# Editing a minibinder against a FAS1 domain-containing protein

The target is a FAS1 domain-containing protein.

Target sequence: MKRLLTLTAAFAFLAAPALAETCQYSKDRMASHVEAELVKGDWSNMDIVDTAAEAGQFDTLLAATTSAGLVDALKGEGPLTVLAPTDAAFAALPEGTVETLLMPENKQQLADILKLHVVAGSKVTSDQLAGKILTASTLNGDVAIDGTDGVTVNGATVVKADVMASNGVIHVIDKVLLPKG

Starting binder: DKIKERREISNFIFILFIILFLYFAKKGKKELVEEVYKEFENFYKKISKDDYYEYKLLYKIFLREYEKYFLQ

A model of the two together, with the target as the first chain:
Amino acid sequence: MKRLLTLTAAFAFLAAPALAETCQYSKDRMASHVEAELVKGDWSNMDIVDTAAEAGQFDTLLAATTSAGLVDALKGEGPLTVLAPTDAAFAALPEGTVETLLMPENKQQLADILKLHVVAGSKVTSDQLAGKILTASTLNGDVAIDGTDGVTVNGATVVKADVMASNGVIHVIDKVLLPKG
Amino acid sequence: DKIKERREISNFIFILFIILFLYFAKKGKKELVEEVYKEFENFYKKISKDDYYEYKLLYKIFLREYEKYFLQ
């Protein structure tokens, strides 16, 4: 408690030089590019969480997964199929929604949302979906997958399919899946 | 388990840094964004002795979000 209050107070009143961080920022960006190139040839050791973290467009999903206490579940044995909304998909939610869900009092609601994005026990690839309409059981109920004209999941479009990980597969979606209600 | 509790508290503090960063970045409060970044780095230095995957995950994504803010 005391550490949290101290950190909060310190945030409100400290200034930092933005320009010095620009040089470090450029270096970190180049290092991230090199890491992505090296990882392409060694996906067999990267689980779903590692793979999403290296891709660079799932930061909100990963923060939410961590806040909801689901990291260990996604690093589990699998096979898992994960429907991963991009940062842009989260940004399309009403203003303040992500920040609210990340608060500890909303941890269960956040977990319920994120569980809709995880199909446990199956590695569902796009080849299995082509030309079909399926129901997939997620950790929080069923989702409708329509593979008859591209692939959609409860109306969210799969914009990149079959991102392989050591314990499953990631399908990138353009909308956050929400429980009915 | 005391280690699990410390890690949960530290993850919560990380999430608060992310929330404050997002809030100040959206409001265009550039000086406050830099303050959040500085305090985040100081906090990470203190806890990084614990080789815990989730600390490294949150650190990596925060740095990437900070990078995106200045490249936009």

All structures here are computed, and every gain, loss or tie is likewise an estimate rather than a measurement.

## Arg64Glu

Binder Arg64, on helix 3, forms a salt bridge with target Asp59, hydrogen-bonds to the backbone of target Ala53 and rests against target Gly56. Replacing it with glutamate is computed to be strongly unfavorable, so the starting design remains the reference. No reliable pose emerges, probably because the edit removes those bonds and sets a negative charge beside the aspartate.

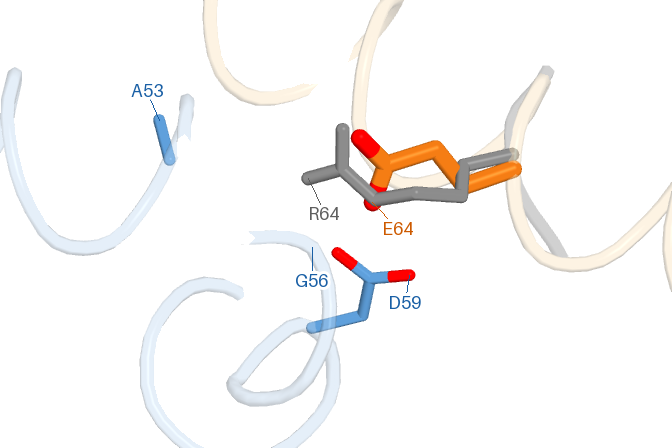
Arg64Glu, with the old side chain in gray, the new one in orange, and target Ala53, Gly56 and Asp59 in blue. The close-ups each come from a single predicted structure, whose polar contacts are dashed; some don't hold up in repeat predictions, and the text doesn't count them.

## Glu67Asn

Binder Glu67, also on helix 3, has no steady contact with the target. The asparagine mutant comes out far behind in the prediction and cannot be placed with confidence. The contacts do not explain this, though asparagine is a poorer helix former.

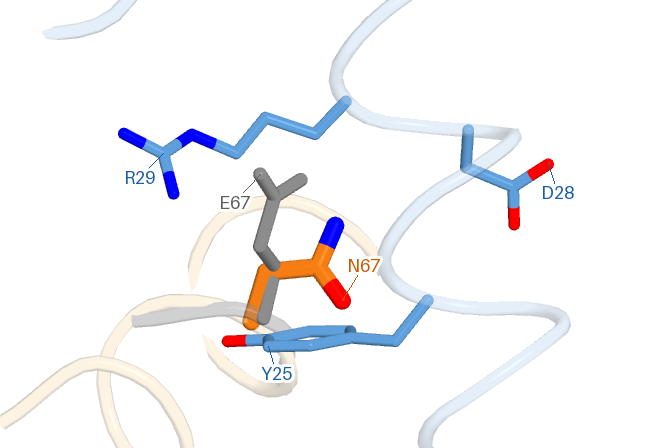
Glu67Asn with target Tyr25, Asp28 and Arg29.

## Leu20Lys

Binder Leu20 sits on helix 1 and makes no consistent target contact. With lysine here, predicted affinity is much lower and the pose becomes uncertain. The charge may disturb the binder's own hydrophobic packing.

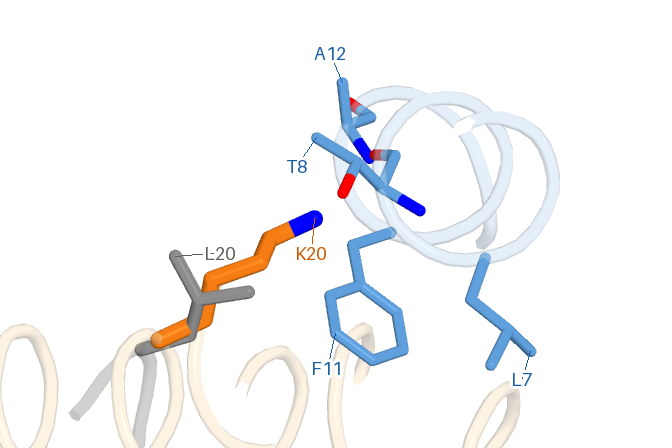
Leu20Lys with target Leu7, Thr8, Phe11 and Ala12.

## Arg64Gln

This edit puts a neutral, polar side chain in place of the binder arginine that engages target Ala53, Gly56 and Asp59. It is computed to be very unfavorable and yields no dependable pose. Glutamine cannot form the salt bridge, which suggests that merely avoiding repulsion is not enough.

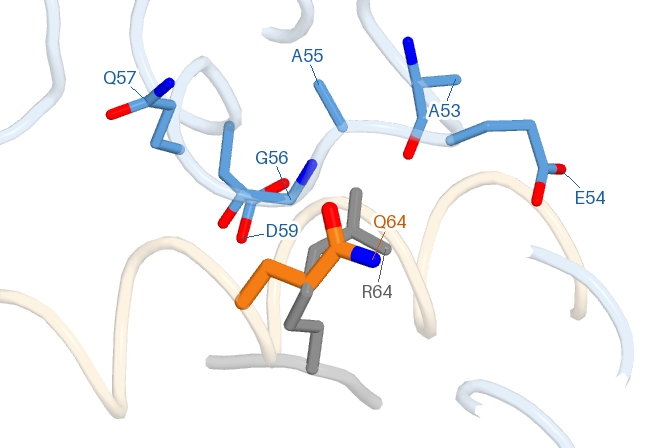
Arg64Gln with target Ala53, Gly56, Asp59 and their neighbors.

## Ile19Asn

On helix 1, binder Ile19 lies against target Glu99 and Leu102. In the prediction, asparagine leaves the mutant far behind, without a settled position on the target. A small amide is presumably a poor substitute for hydrophobic contact with a leucine.

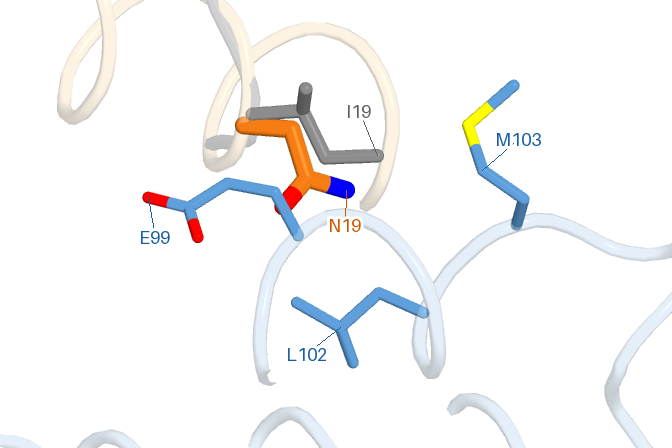
Ile19Asn with target Glu99, Leu102 and Met103.

## Leu71Trp

Binder Leu71, near the end of helix 3, does not regularly touch the target. Predicted affinity is far lower with tryptophan, and the model finds no convincing complex. The contacts offer no reason.

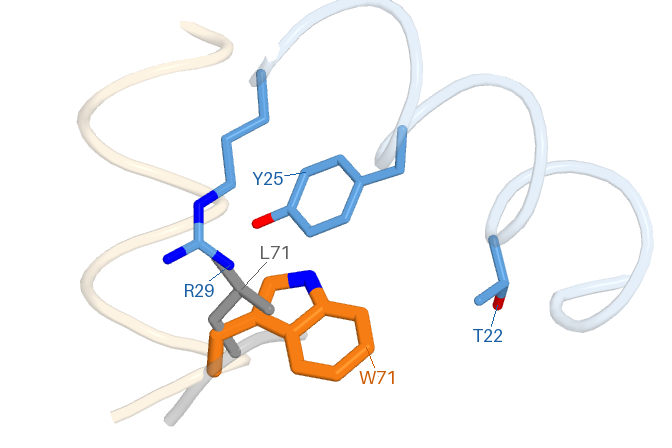
Leu71Trp with target Thr22, Tyr25 and Arg29.

## Ile61Lys

Binder Ile61 packs from helix 3 against target Asp59, Leu62 and Ala63. Lysine is computed to be highly unfavorable, and the docking becomes unreliable. Despite the nearby aspartate, this spot probably needs nonpolar packing more than a complementary charge.

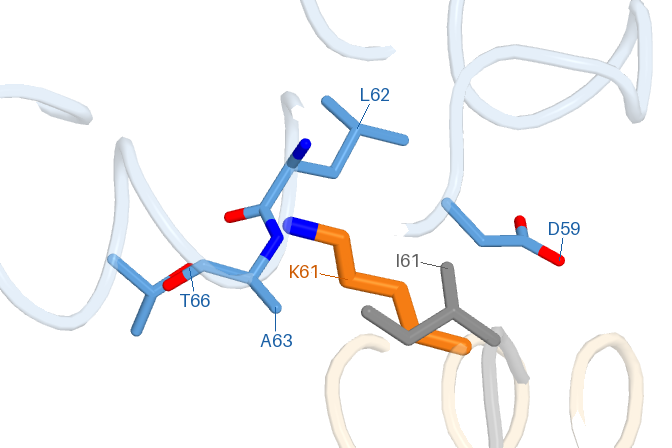
Ile61Lys with target Asp59, Leu62, Ala63 and Thr66.

## Leu22Pro/Arg64Leu/Glu67Val

Of these binder residues, only Arg64 holds the target steadily, at Ala53, Gly56 and Asp59. The mutant comes out far behind in the prediction, with no trustworthy pose. Leucine cannot make the arginine's polar bonds and proline may break helix 1, but the effects cannot be separated.

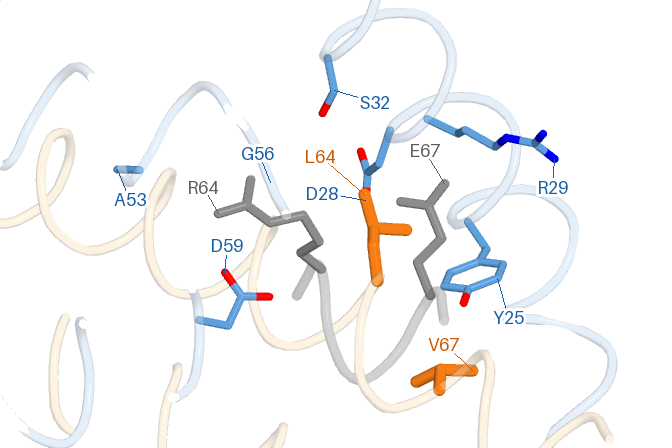
Arg64Leu/Glu67Val with target residues including Tyr25, Arg29, Ala53, Gly56 and Asp59.

## Phe17Gln

Binder Phe17, on helix 1, has no stable target partner. Glutamine gives a much lower predicted affinity and an ill-defined complex. The contacts are silent on why, although the ring may support the binder's fold.

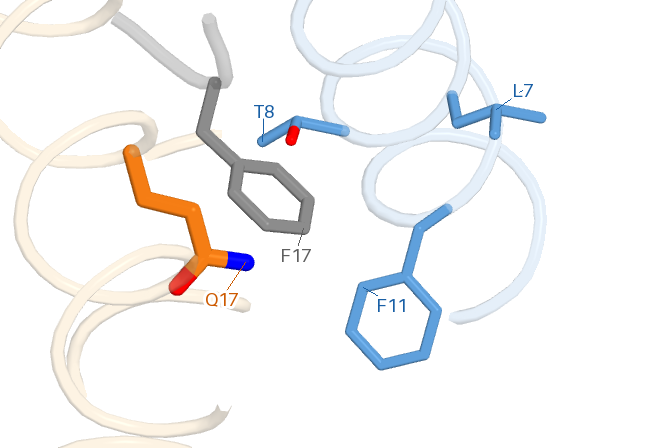
Phe17Gln with target Leu7, Thr8 and Phe11.

## Arg64Lys

Lysine keeps the positive charge with which binder Arg64 meets target Asp59, beside Ala53 and Gly56. The edit is computed to be strongly unfavorable, and the pose is unresolved. Taken with the other replacements, this points to arginine's longer reach and guanidinium group, which can bond to a carboxylate and a backbone carbonyl at once.

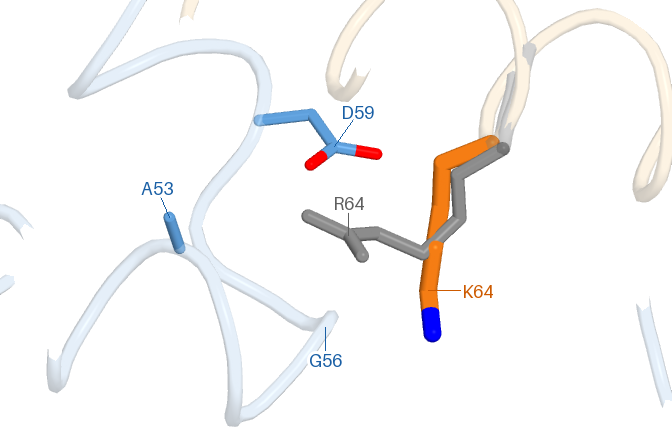
Arg64Lys with target Ala53, Gly56 and Asp59.

## Glu67Met/Tyr69Ser/Phe70Ser

None of these residues at the end of binder helix 3 keeps a steady hold on the target. Predicted affinity is far lower for the mutant, which has no credible placement. Stripping out aromatic rings could loosen the fold, but neither the contacts nor the combined edits identify a cause.

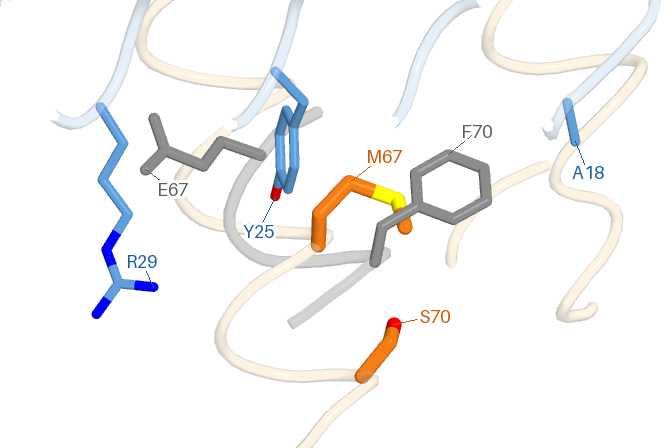
Glu67Met/Phe70Ser with target Ala18, Tyr25 and Arg29.

## Ile15Phe/Leu22Pro/Leu63Gln

Binder Ile15 nestles against target Ala63, Ser67 and Leu102, while binder Leu22 and Leu63 lack regular target contacts. Together the edits come out far behind in the prediction, leaving the binding mode unclear. The phenyl ring may be too bulky, or proline may distort helix 1, and no mutant tests either alone.

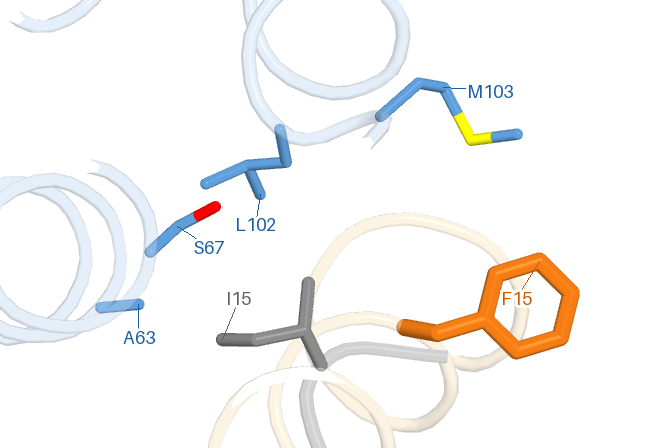
Ile15Phe with target Ala63, Ser67, Leu102 and Met103.

## Ile47Val

Binder Ile47 lies on helix 2, without a lasting target contact. Shortening it to valine is computed to be strongly favorable, and this mutant becomes the reference. Valine has no steady target contact either, but the pose shifts. The gain is presumably indirect, perhaps through how the binder's helices settle together, since the contacts at this position do not explain it.

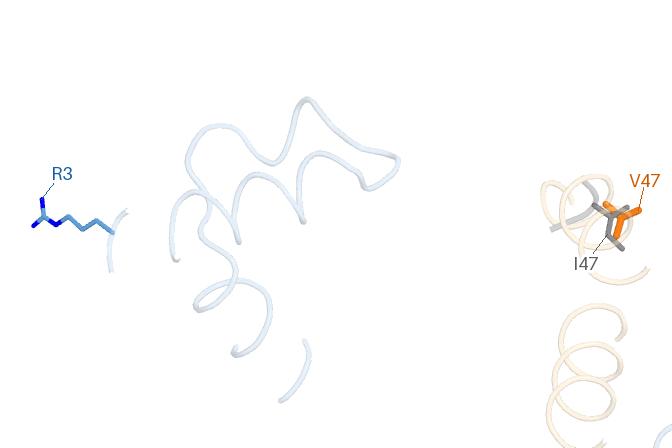
Ile47Val with target Arg3.

## Glu65Asp

Binder Glu65 packs against target Asp59 and sits near the like charges of both that residue and target Asp87. Against the new reference, aspartate gives a much lower predicted affinity and no firm pose. It keeps the repulsive charge while probably giving up packing and helix stability.

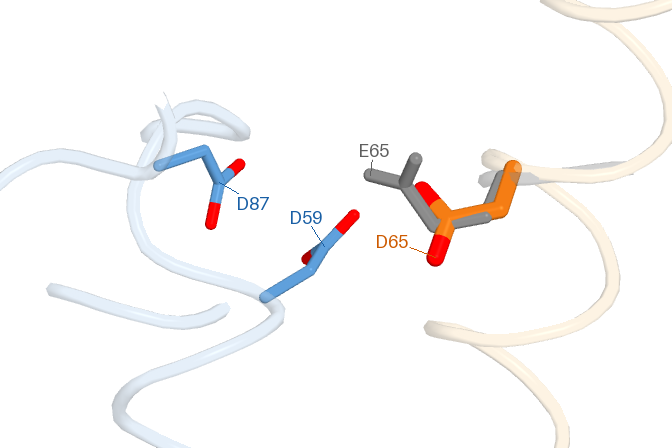
Glu65Asp with target Asp59 and Asp87.

## Asn11Thr/Ile19Thr/Lys26Asn

In the reference, binder Asn11 grazes target Thr66, binder Ile19 packs against target Leu102 and Met103, and binder Lys26 forms a salt bridge with target Glu99. The mutant falls far behind in the prediction.

In its shifted pose, binder Thr11 still skims target Thr66, binder Thr19 meets target Glu99 instead, and binder Asn26 only brushes target Glu95. Binder Glu54 also moves away from target Val71 and Asp72. Losing hydrophobic packing and a salt bridge plausibly loosens helix 1, though no single edit can be blamed.

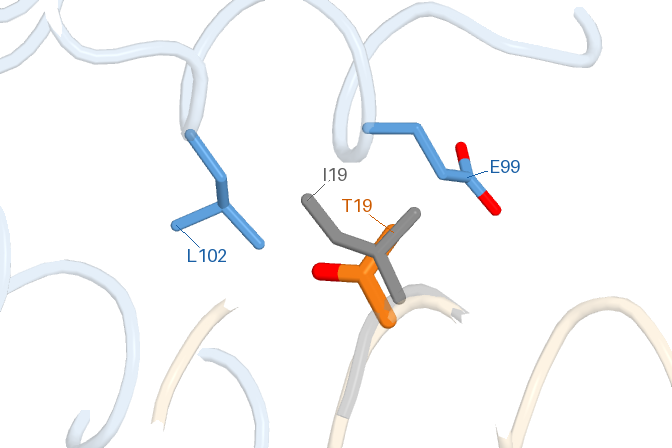
Ile19Thr with target Glu99 and Leu102.

## Tyr53Ala

Binder Tyr53, on helix 3, packs against target Val49, Val71 and Lys75 and hydrogen-bonds to target Asp50. Alanine is computed to be very unfavorable, and no well-defined complex remains. A methyl group can replace neither the ring nor its hydroxyl, so an anchor is probably lost.

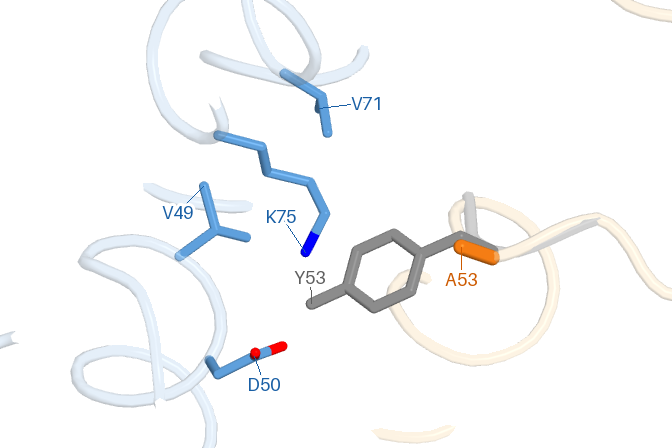
Tyr53Ala with target Val49, Asp50, Val71 and Lys75.

## Lys60Ile

Binder Lys60 leans on target Ala53 and forms a salt bridge with target Glu54. With isoleucine, predicted affinity is essentially unchanged, and the reference stays. The pose shifts: binder Ile60 packs against target Glu37, while binder Tyr59 and Leu63 both reach target His33, the tyrosine adding a hydrogen bond. These new contacts may offset the lost salt bridge.

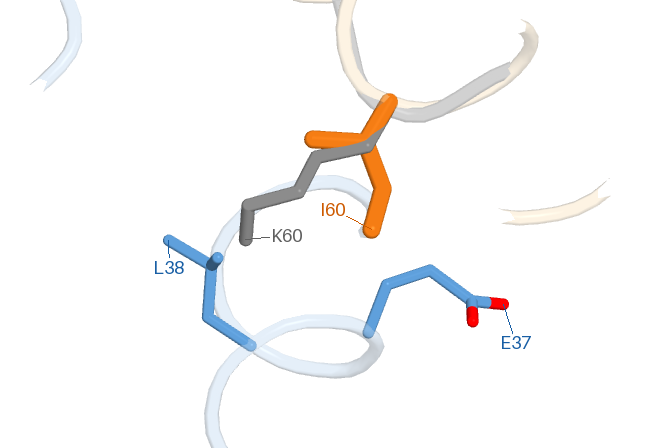
Lys60Ile with target Glu37 and Leu38.

## Phe12Glu/Lys45Gln/Lys68Arg

In the reference, binder Phe12 rests on target Pro104, binder Lys45 has no steady target partner, and binder Lys68 hydrogen-bonds to the backbone of target Gly56. The mutant comes out ahead in the prediction and becomes the reference.

Binder Glu12 now packs against target Lys107 and forms a salt bridge with it. Binder Arg68 keeps the backbone bond and adds a salt bridge to target Asp59, while binder Gln45 makes no regular contact. Better charge pairing is a likely reason, but no edit is isolated.

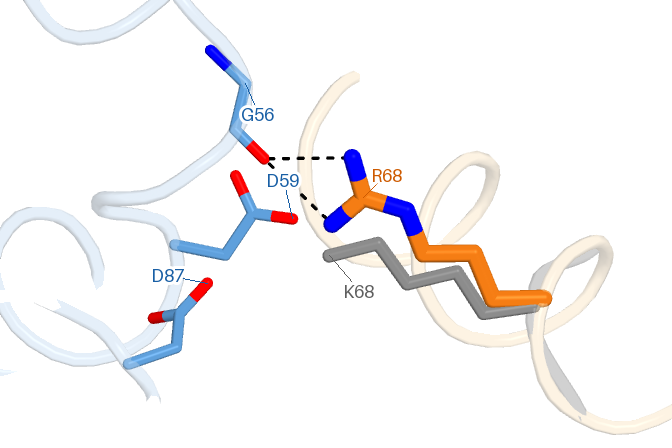
Lys68Arg with target Gly56, Asp59 and Asp87.

## The resulting design

The best design carries Phe12Glu/Lys45Gln/Ile47Val/Lys68Arg. It comes out far ahead of the start in the prediction, with a confidently modelled interface.

Final sequence: DKIKERREISNEIFILFIILFLYFAKKGKKELVEEVYKEFENFYQKVSKDDYYEYKLLYKIFLREYERYFLQ

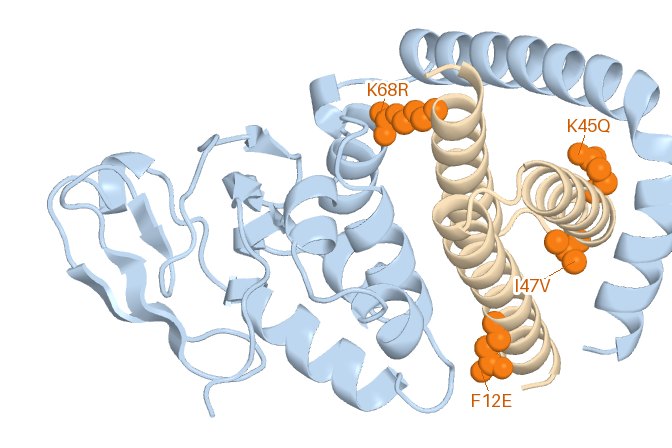
The final complex, with the target in pale blue, the binder in pale orange and the changed side chains as orange spheres.

## What this target wants from a binder

The predictions favor an interface carried by helix 3 and supported by helix 1. Binder position 64 needs arginine, bridging target Asp59 and the backbone of target Ala53; even lysine falls far short. Binder position 53 suits tyrosine, with its ring on target Val49 and Val71 and a hydrogen bond to target Asp50. Binder positions 61 and 19 favor hydrophobic side chains, facing target Leu62 and Leu102 respectively. Binder Ile15, Leu57 and Leu58 add packing, though none is tested alone.

Around these, the best design pairs binder Glu12 with target Lys107, binder Lys26 with target Glu99, and binder Arg68 with target Asp59, although their individual contributions are unknown. Binder position 60 accepts lysine or isoleucine, and position 47 favors valine over isoleucine.

The predictions argue against polar replacements at binder positions 19 and 61, trimming Tyr53 or Glu65, and probably proline within helix 1. They also warn against treating binder residues without steady target contacts as free to change, since single edits at 17, 20, 67 and 71 are all computed to be strongly unfavorable.